Substitutions in a Nanobody Designed Against Interferon Alpha-10-like

The target is an interferon alpha-10-like protein from Elasmobranchii (sharks and rays), or possibly one domain of it.

Target sequence: MDLGSVCRAWIVWVLLSGTLSLGCERLQLLQDLNMDTLGKLNEMGGPFPWHCVREKVPLKTQPLKLVNLANGLSALKKIQIVLQTLRQTSEIYSEDTGSAPWPREEVESFRLLLHRQIRELEECAWKRAPESQQKRNIAVHKYFRKLRRFRKHQNFGDCAWEMIRAETRAHLQQILLITANMRS

Starting nanobody (VHH) sequence: EVQLQASGGGFVQPGGSLRLSCAASGSISSIYVIGWFRQAPGKEREFVSAIAVDNPDISYYADSVKGRFTISRDNSKNTVYLQMNSLRAEDTATYYCAPVGALFKKDSSRYWGQGTQVTVSS

Here is the predicted structure of the unmutated complex.
Amino acid sequence: MDLGSVCRAWIVWVLLSGTLSLGCERLQLLQDLNMDTLGKLNEMGGPFPWHCVREKVPLKTQPLKLVNLANGLSALKKIQIVLQTLRQTSEIYSEDTGSAPWPREEVESFRLLLHRQIRELEECAWKRAPESQQKRNIAVHKYFRKLRRFRKHQNFGDCAWEMIRAETRAHLQQILLITANMRS
Amino acid sequence: EVQLQASGGGFVQPGGSLRLSCAASGSISSIYVIGWFRQAPGKEREFVSAIAVDNPDISYYADSVKGRFTISRDNSKNTVYLQMNSLRAEDTATYYCAPVGALFKKDSSRYWGQGTQVTVSS
């Protein structure tokens, strides 16, 4: 008469094993970190500077359309695109942070939030399908190559950094949109 | 603190159209994404569409509404719109607008408001 007890113990073990990787708590944490990262990005630089509007620094790219890249993809593949974008963003802000027009402490706080967000996404993807580490998304890679070229051609000027911050903001907003849809 | 108020719901026949409004009171500078959600009786609230506040070309749609609904923003009026075309009976629900992200915070109930009723009669 103890088949029910064995099944219950096994069911509890399965549920306990699964909740760490796929629960709503994990997704909520990712959204909270994304919101915190957006907040820090805005606090770091404030409003887009007036003098940078007048300089008309020629960034010829538009922000990545992450929502288009994620369209129709599974939740895991959406997370992988988001992760690749955040990793590339982290690299941008780790290079020569002394040239950025913002206080060094604020830039460092922003980078720590990005890193925390990346780690949580890695853990989410790892637990479900680590061997499905996806091939590099060509659109993401190409965009960030252009962004690095732009920054270098502008000799790491203040307005080039502000243009990059505006693009970063657009990417972080899209990540929030993508994760909001994953809850439905 | 910002409050978002949904309005513009109503009664419409299948195939008809409605335009919902989400008006913000106060500054929306700390709101990054505004979303539309809906809830039919006996069902869970579901995502409909969302828009980035200061990048209105950045929007996203649930598959069930893609091609029929259009989200947009009017900076001069501090308002987000949801144009709903080719309405179907299954679109009948209470529609809410809210800041995305804030919905999952501990006290998120203060953001949902009363919503606006959309009824598509067959």
């Amino acid at each position: 008469m103890d088949l029910g007890s064995v099944c219950r113990a096994w069911i509890v073990w399965v549920l306990l094993s699964g909740t760490l990787s796929l629960g709503c708590e994990r997704l909520q944490l990712l959204q909270d970190l994304n919101m915190d990262t957006l907040g820090k990005l805005n606090e770091m630089g404030g409003p887009f500077p007036w003098h940078c509007v007048r300089e008309k620094v020629p960034l010829k790219t538009q922000p990545l359309k992450l929502v288009n890249l994620a369209n129709g993809l599974s939740a895991l593949k959406k997370i992988q695109i988001v992760l690749q974008t955040l990793r590339q963003t982290s690299e941008i802000y780790s290079e020569d942070t002394g040239s950025a027009p913002w206080p060094r402490e604020e830039v460092e706080s922003f980078r720590l939030l990005l890193h925390r967000q990346i780690r949580e996404l890695e853990e989410c993807a790892w637990k479900r399908a680590p061997e499905s580490q996806q091939k590099r998304n060509i659109a993401v890679h190409k965009y960030f190559r252009k962004l690095r070229r732009f920054r270098k051609h502008q000799n790491f000027g203040d307005c080039a950094w502000e243009m990059i911050r505006a693009e970063t903001r657009a990417h972080l907003q899209q990540i929030l949109l993508i994760t909001a849809n994953m809850r439905s | 603190e910002v409050q978002l108020q949904a309005s513009g719901g109503g009664f419409v026949q299948p195939g008809g159209s409605l335009r919902l409004s989400c008006a913000a009171s106060g500054s929306i500078s700390s709101i990054y994404v505004i979303g539309w959600f809906r809830q039919a009786p006996g069902k869970e609230r579901e995502f409909v569409s969302a828009i980035a506040v200061d990048n209105p070309d950045i929007s996203y749609y649930a598959d069930s509404v893609k091609g029929r609904f259009t989200i947009s923003r009017d900076n001069s009026k501090n308002t987000v719109y949801l144009q709903m075309n080719s309405l179907r009976a299954e679109d009948t629900a209470t529609y809410y607008c809210a800041p995305v992200g804030a919905l999952f915070k501990k006290d998120s109930s203060r953001y949902w408001g009363q919503g606006t009723q959309v009824t598509v009669s067959s």

The site is mostly helical. One target stretch presents M35, L38, G39 and N42, and another runs from R169 through Q173 and L177 to N181, mixing polar and hydrophobic side chains. A loop region supplies P63, K65 and V67. At the start, the binder's CDR1 meets both helical stretches, CDR2 lies around target Q173, CDR3 reaches target Q28 and Q31, and the framework covers target L177, A180 and N181.

Structures here are computed, as is every verdict on whether binding improves, weakens or holds; nothing is measured. Numbering is sequential along each chain and follows no antibody scheme. Substitutions are always in the binder, and each variant is built on and compared with the template, the best design so far.

1. Problem: In CDR2, I58 rests against target A170 and Q174, while S59 only grazes target V67. What do I58S and S59W do together? Solution: Predicted affinity is lower, and the template stays. The variant cannot be placed reliably, so its contacts are unknown. Serine may sacrifice hydrophobic packing, or tryptophan may crowd the interface.

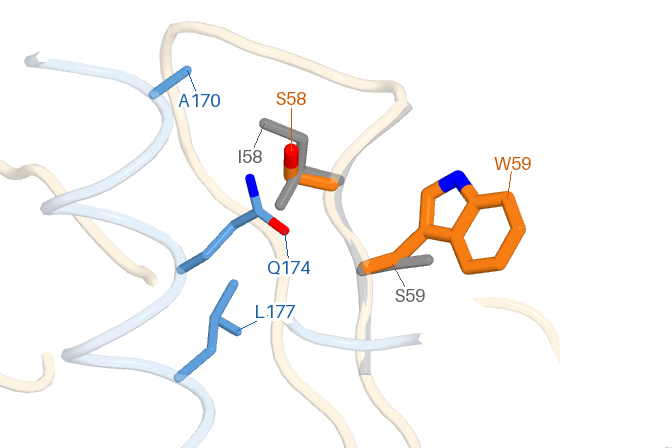
I58S and S59W laid onto the template's pose near target A170, Q174 and L177, with old side chains gray, new ones orange and target residues blue. In every panel, a dashed line is a polar contact in that particular model; a bond that most other predictions lack is treated as absent in the text.

2. Problem: Y32 in CDR1 lies against target M35 and L38, and its backbone hydrogen-bonds to target Q173. How does Y32E fare? Solution: Predicted affinity is about the same, and the substitution is not kept. Glutamate touches target L38 and hydrogen-bonds to N42 and Q173, perhaps making up in polar contact for the lost packing on M35.

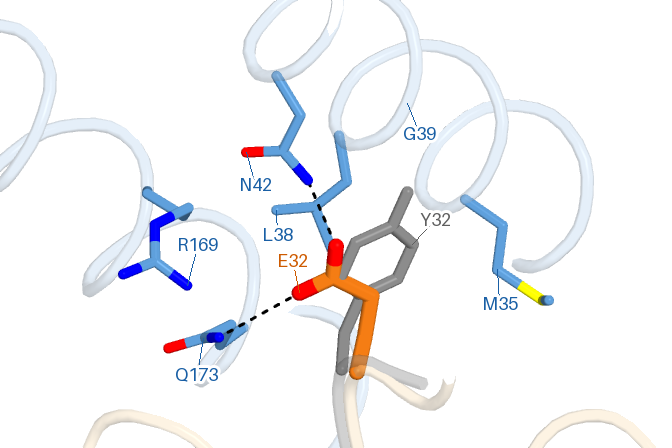
Y32E beside target M35, L38, N42 and Q173.

3. Problem: What if the same tyrosine, with its contacts to target M35, L38 and Q173, undergoes Y32P? Solution: Expected binding is essentially unchanged, so Y32 remains. Proline still meets target M35 and L38 but lacks the backbone hydrogen bond. Neither that bond nor the aromatic ring appears essential in this template.

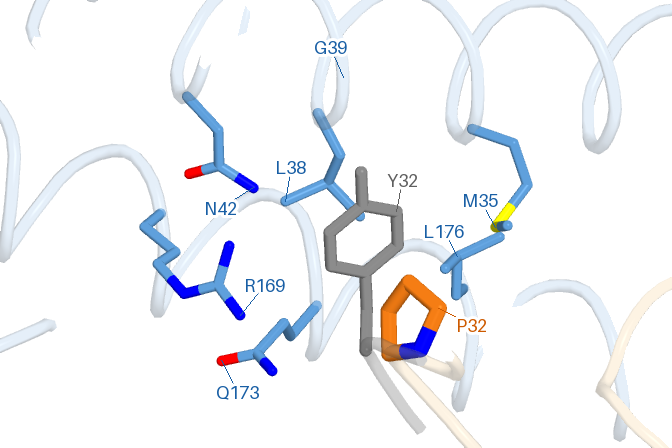
Y32P beside target M35, L38 and Q173.

4. Problem: A50 in CDR2 contacts target L177. F104 in CDR3 lies against target Q28, Q31 and R183, with a backbone hydrogen bond to Q28. What follows from A50V with F104Y? Solution: The pair is expected to hurt and is dropped. No dependable binding geometry emerges. Valine's extra bulk or tyrosine's hydroxyl could fit poorly, but their effects cannot be separated.

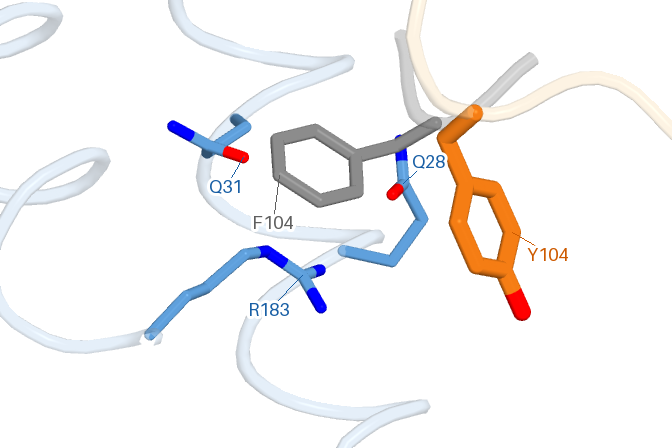
F104Y laid onto the template's pose near target Q28, Q31 and R183.

5. Problem: In CDR2, A52 sits against target Q173, which V53 only brushes. What is the effect of A52L with V53E? Solution: Predicted affinity is higher, and this variant becomes the template. L52 spans target A170, Q173 and Q174, while E53 just reaches target R169. Elsewhere, binder D57 gains a salt bridge to target K65, and V100 and F104 gain packing on target L177 and A180, respectively. Binder V33 leaves target L176, F47 leaves target A180, and D54 loses its hydrogen bond to target Q173. Fuller packing and a negative charge near arginine may both contribute.

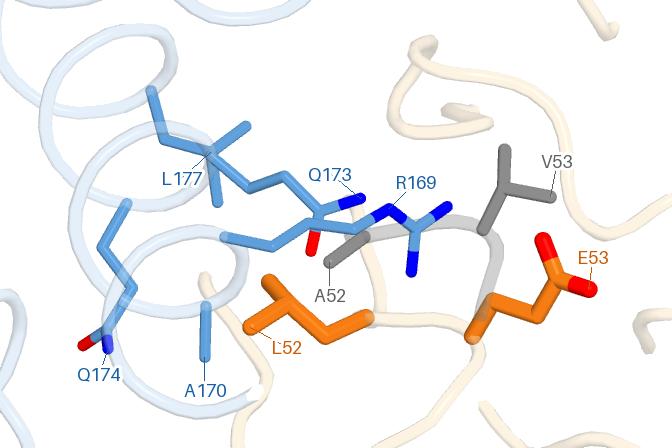
A52L and V53E with target R169, A170, Q173 and Q174.

6. Problem: I31 in CDR1 covers target L38, G39 and N42, and I58 in CDR2 now meets target K65 and Q174. How do I31M and I58L perform? Solution: Predicted affinity is much lower, and neither is kept. The binder's placement is uncertain. Both substitutions preserve hydrophobicity, which suggests that shape matters at one or both positions.

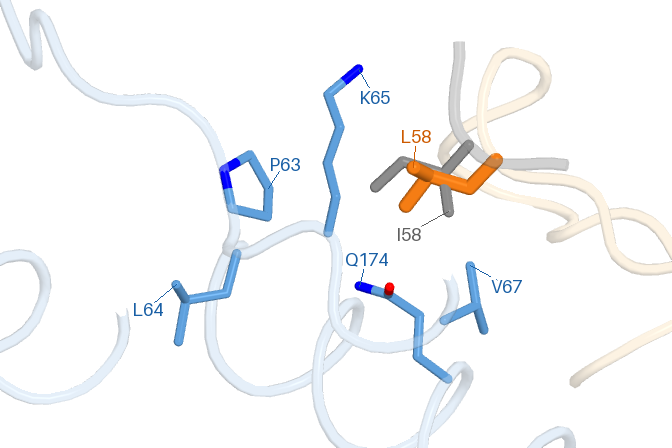
I58L with target P63, K65, V67 and Q174.

7. Problem: I31 touches target L38, G39 and N42; L52 touches target A170, Q173 and Q174; and G101 in CDR3 skims target M35. What happens with I31L, L52I and G101N? Solution: The trio is expected to hurt badly, so the template stands. There is no trustworthy model of its contacts. Moving the side-chain branch at 31 or 52 could spoil packing, but no single substitution can be blamed.

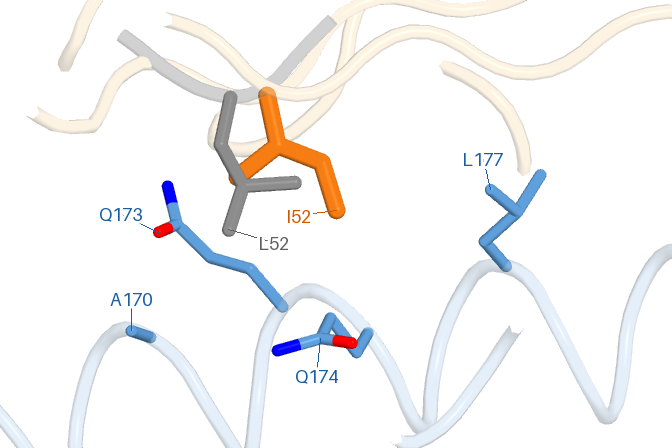
L52I with target A170, Q173, Q174 and L177.

8. Problem: D57 in CDR2 forms a salt bridge with target K65. What does D57Y do? Solution: Predicted affinity is far lower, and D57 stays. Although the new contacts are unresolved, neutral tyrosine cannot form a salt bridge with lysine. Losing that charge pair is a likely cause, possibly compounded by the ring's bulk.

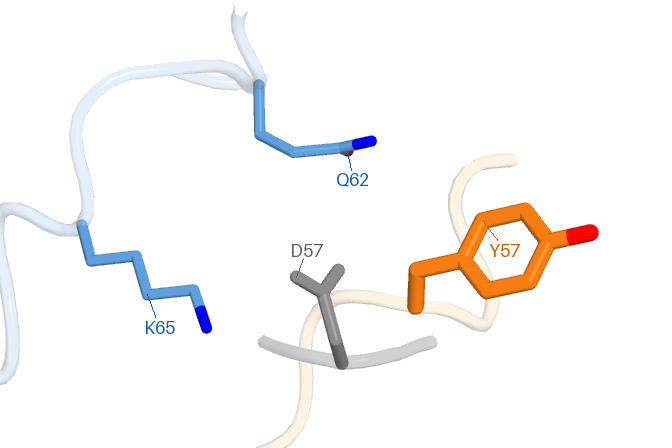
D57Y with target Q62 and K65.

9. Problem: E53 in CDR2 makes only glancing contact with target R169. What comes of restoring the starting residue through E53V? Solution: The reversal is expected to hurt greatly and is discarded. It leaves the binding geometry unclear but isolates E53 as important when L52 is present. So slight a contact does not explain the loss; longer-range attraction to target R169 might.

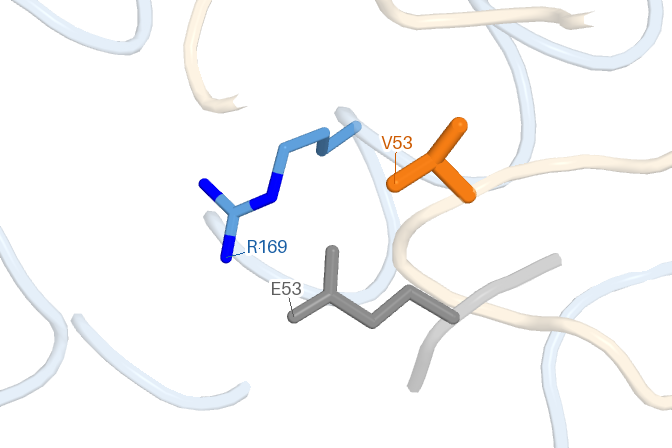
E53V with target R169.

10. Problem: The backbone of S30 in CDR1 hydrogen-bonds to target R169, N55 in CDR2 brushes target P63 and A170, and G101 grazes target M35. How do S30E, N55E and G101L fare together? Solution: Much lower affinity is predicted, and the template is retained. Without a reliable structure, the cause is open. One possibility is repulsion from adding glutamates in and near an already acidic CDR2.

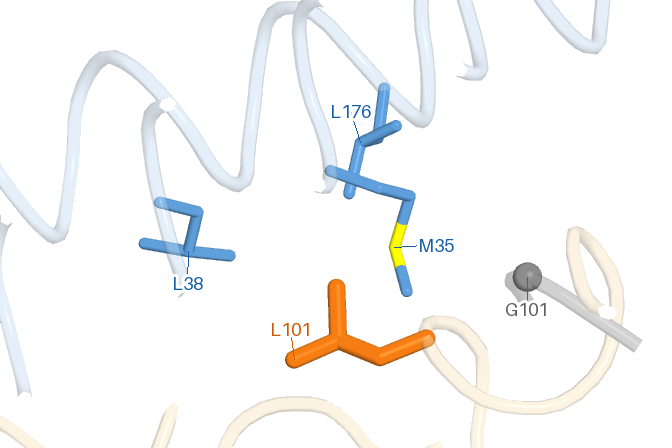
G101L with target M35, L38 and L176.

11. Problem: In CDR1, S29 has no consistent target contact, and Y32 now leans on target M35. What is the result of S29K with Y32P? Solution: Predicted affinity is sharply lower, so both are dropped. The binder cannot be positioned with confidence. Lysine might be repelled by target R169, but proline was tolerated only on the starting template and may not suit this one.

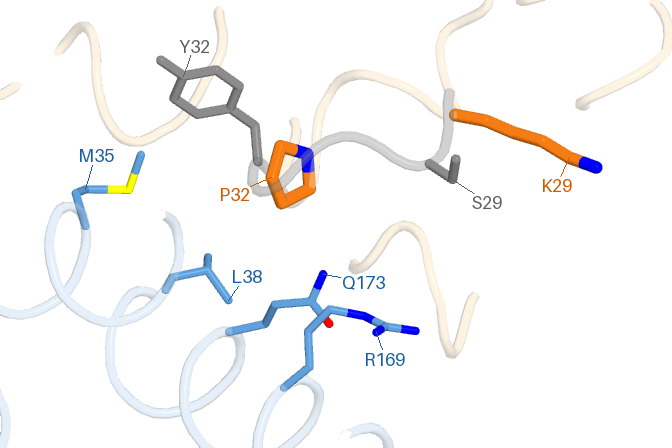
S29K and Y32P with target M35, L38, R169 and Q173.

12. Problem: D54 in CDR2 makes a salt bridge with target R169. What does D54E change? Solution: It is expected to help and joins the template. E54 keeps the same salt bridge, so the contacts alone do not explain the gain. The extra methylene may let the charges meet with less strain.

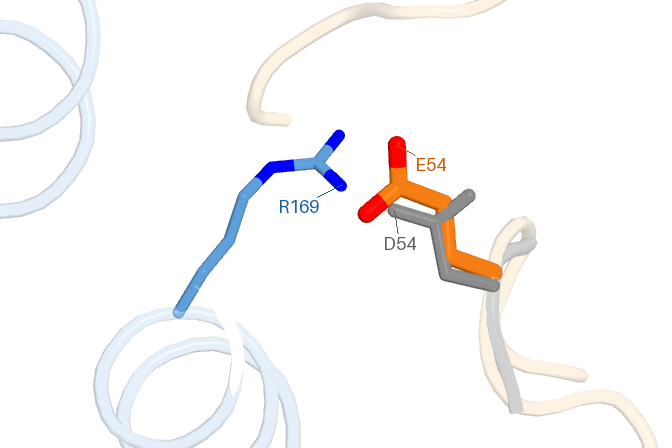
D54E with target R169.

13. Problem: N55 in CDR2 lightly touches target P63 and A170. How does N55Y compare? Solution: Predicted affinity is higher, and Y55 is carried forward. Tyrosine packs against both target residues, and binder I58 also gains contact with target P63. The broad ring probably covers these small nonpolar side chains better than asparagine can.

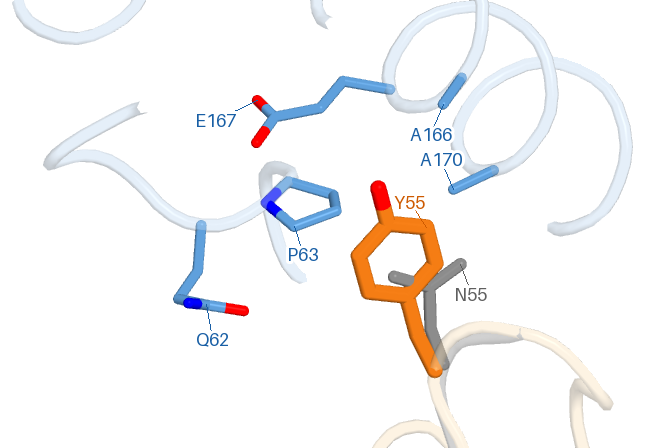
N55Y with target Q62, P63, A166, E167 and A170.

14. Problem: I31 in CDR1 rests on target L38, G39 and N42. What does I31F do alone? Solution: Predicted affinity holds roughly steady, and the template keeps I31. Phenylalanine covers the same residues, while binder F47 gains contact with target L177 and I58 loses target P63. The ring seems to fit without adding a net benefit.

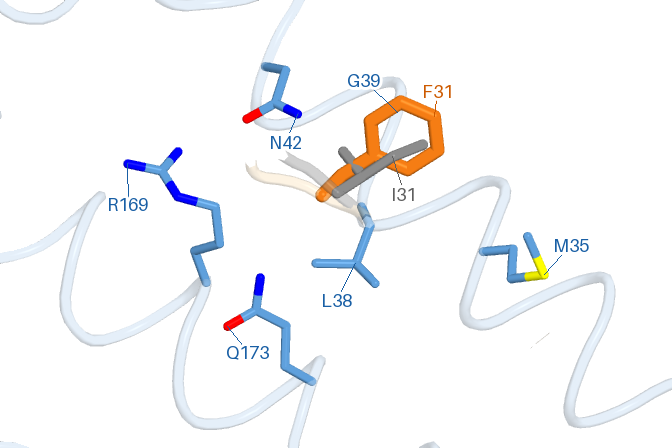
I31F with target L38, G39 and N42.

15. Problem: G101 in CDR3 now skims target M35 and L176. What is the effect of G101W? Solution: It is expected to make little difference and is not adopted. Tryptophan packs against both, and binder F47 and F104 gain contact with target L177 and M35, respectively. However, I31 loses target G39, and framework Y60 loses its packing on target L177 and its hydrogen bond to target N181. The gains and losses plausibly cancel.

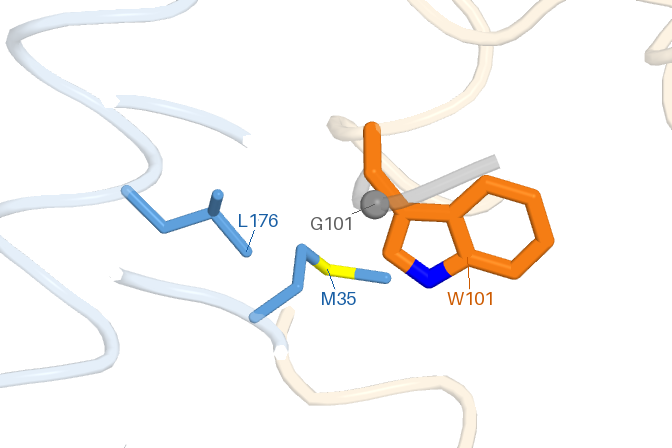
G101W with target M35 and L176.

16. Problem: K105 in CDR3 has no persistent contact with the target. How does K105R fare? Solution: Predicted affinity is similar, so K105 remains. Arginine forms a salt bridge with target D36, but the cost of shedding water and fixing a flexible side chain may offset it.

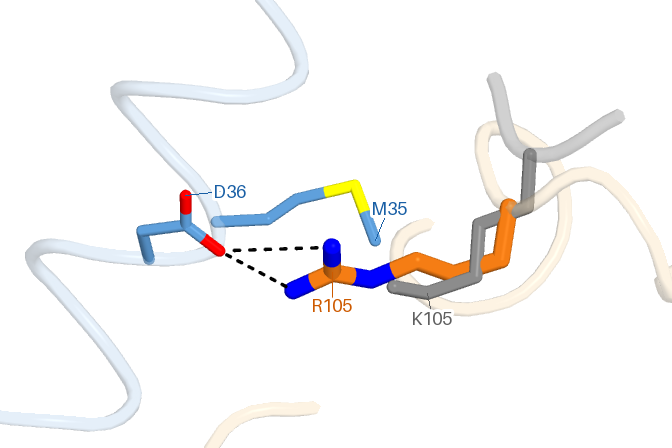
K105R with target M35 and D36.

17. Problem: I31 contacts target L38, G39 and N42, G101 brushes target M35 and L176, and S109 in CDR3 has no steady partner on the target. What do I31F, G101N and S109Y do together? Solution: Predicted affinity is higher, and all three enter the template. F31 keeps the old contacts, adds target M35 and makes a backbone hydrogen bond to target Q173. Binder N101 and F104 also pack against target M35, while Y109 finds no lasting contact. Binder S30 gains packing and a hydrogen bond with target R169. Lost are the hydrogen bonds from Y60 to target N181 and from the F104 backbone to target Q28, along with V100's contact with target L176. Joint coverage of target M35 may explain the gain, but no one substitution earns the credit: I31F alone is neutral, and the others are never tried singly.

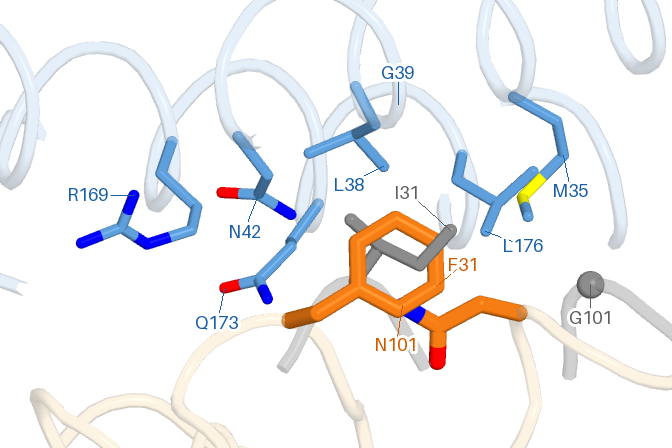
I31F and G101N with target M35, L38, G39, N42 and Q173.

Variant 17 is the best design overall, with predicted affinity far higher than at the start. It carries I31F, A52L, V53E, D54E, N55Y, G101N and S109Y.

Final sequence: EVQLQASGGGFVQPGGSLRLSCAASGSISSFYVIGWFRQAPGKEREFVSAILEEYPDISYYADSVKGRFTISRDNSKNTVYLQMNSLRAEDTATYYCAPVNALFKKDSYRYWGQGTQVTVSS

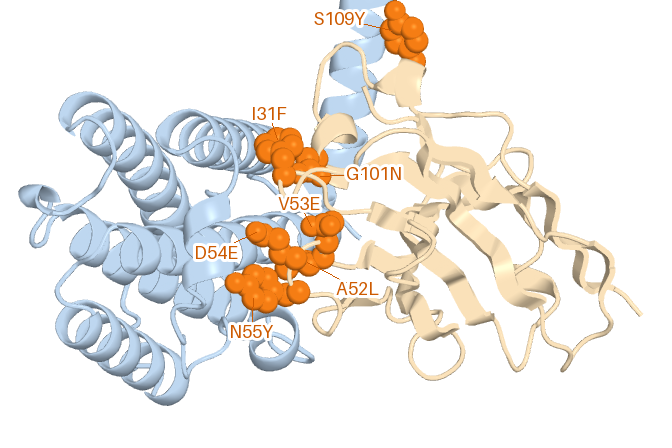
The final complex, with the target pale blue, the binder pale orange and side chains that differ from the start as orange spheres.

Against this target, the predictions favor a CDR2 that combines well-placed negative charges with packing. That means glutamates at 53 and 54 near target R169, aspartate at 57 facing target K65, and tyrosine at 55 over target P63 and A170. Binder L52 and I58 pack around target Q174, though neither position is varied alone. In the modelled complex, binder V33, F47, A50, Y60 and V100 surround target L177 with nonpolar and aromatic side chains, while F31, N101 and F104 cover target M35.

The predictions argue most directly against replacing the acids at 53 and 57 with hydrophobic residues. They also disfavor the combinations that reshape aliphatic side chains at 31, 50, 52 and 58, or add charges at 29, 30 and 55, although the responsible substitutions are unidentified. Position 32 accepts varied side chains on the starting template, which may not hold on later ones. An extra contact, such as tryptophan makes at 101 or arginine at 105, is not by itself expected to strengthen binding.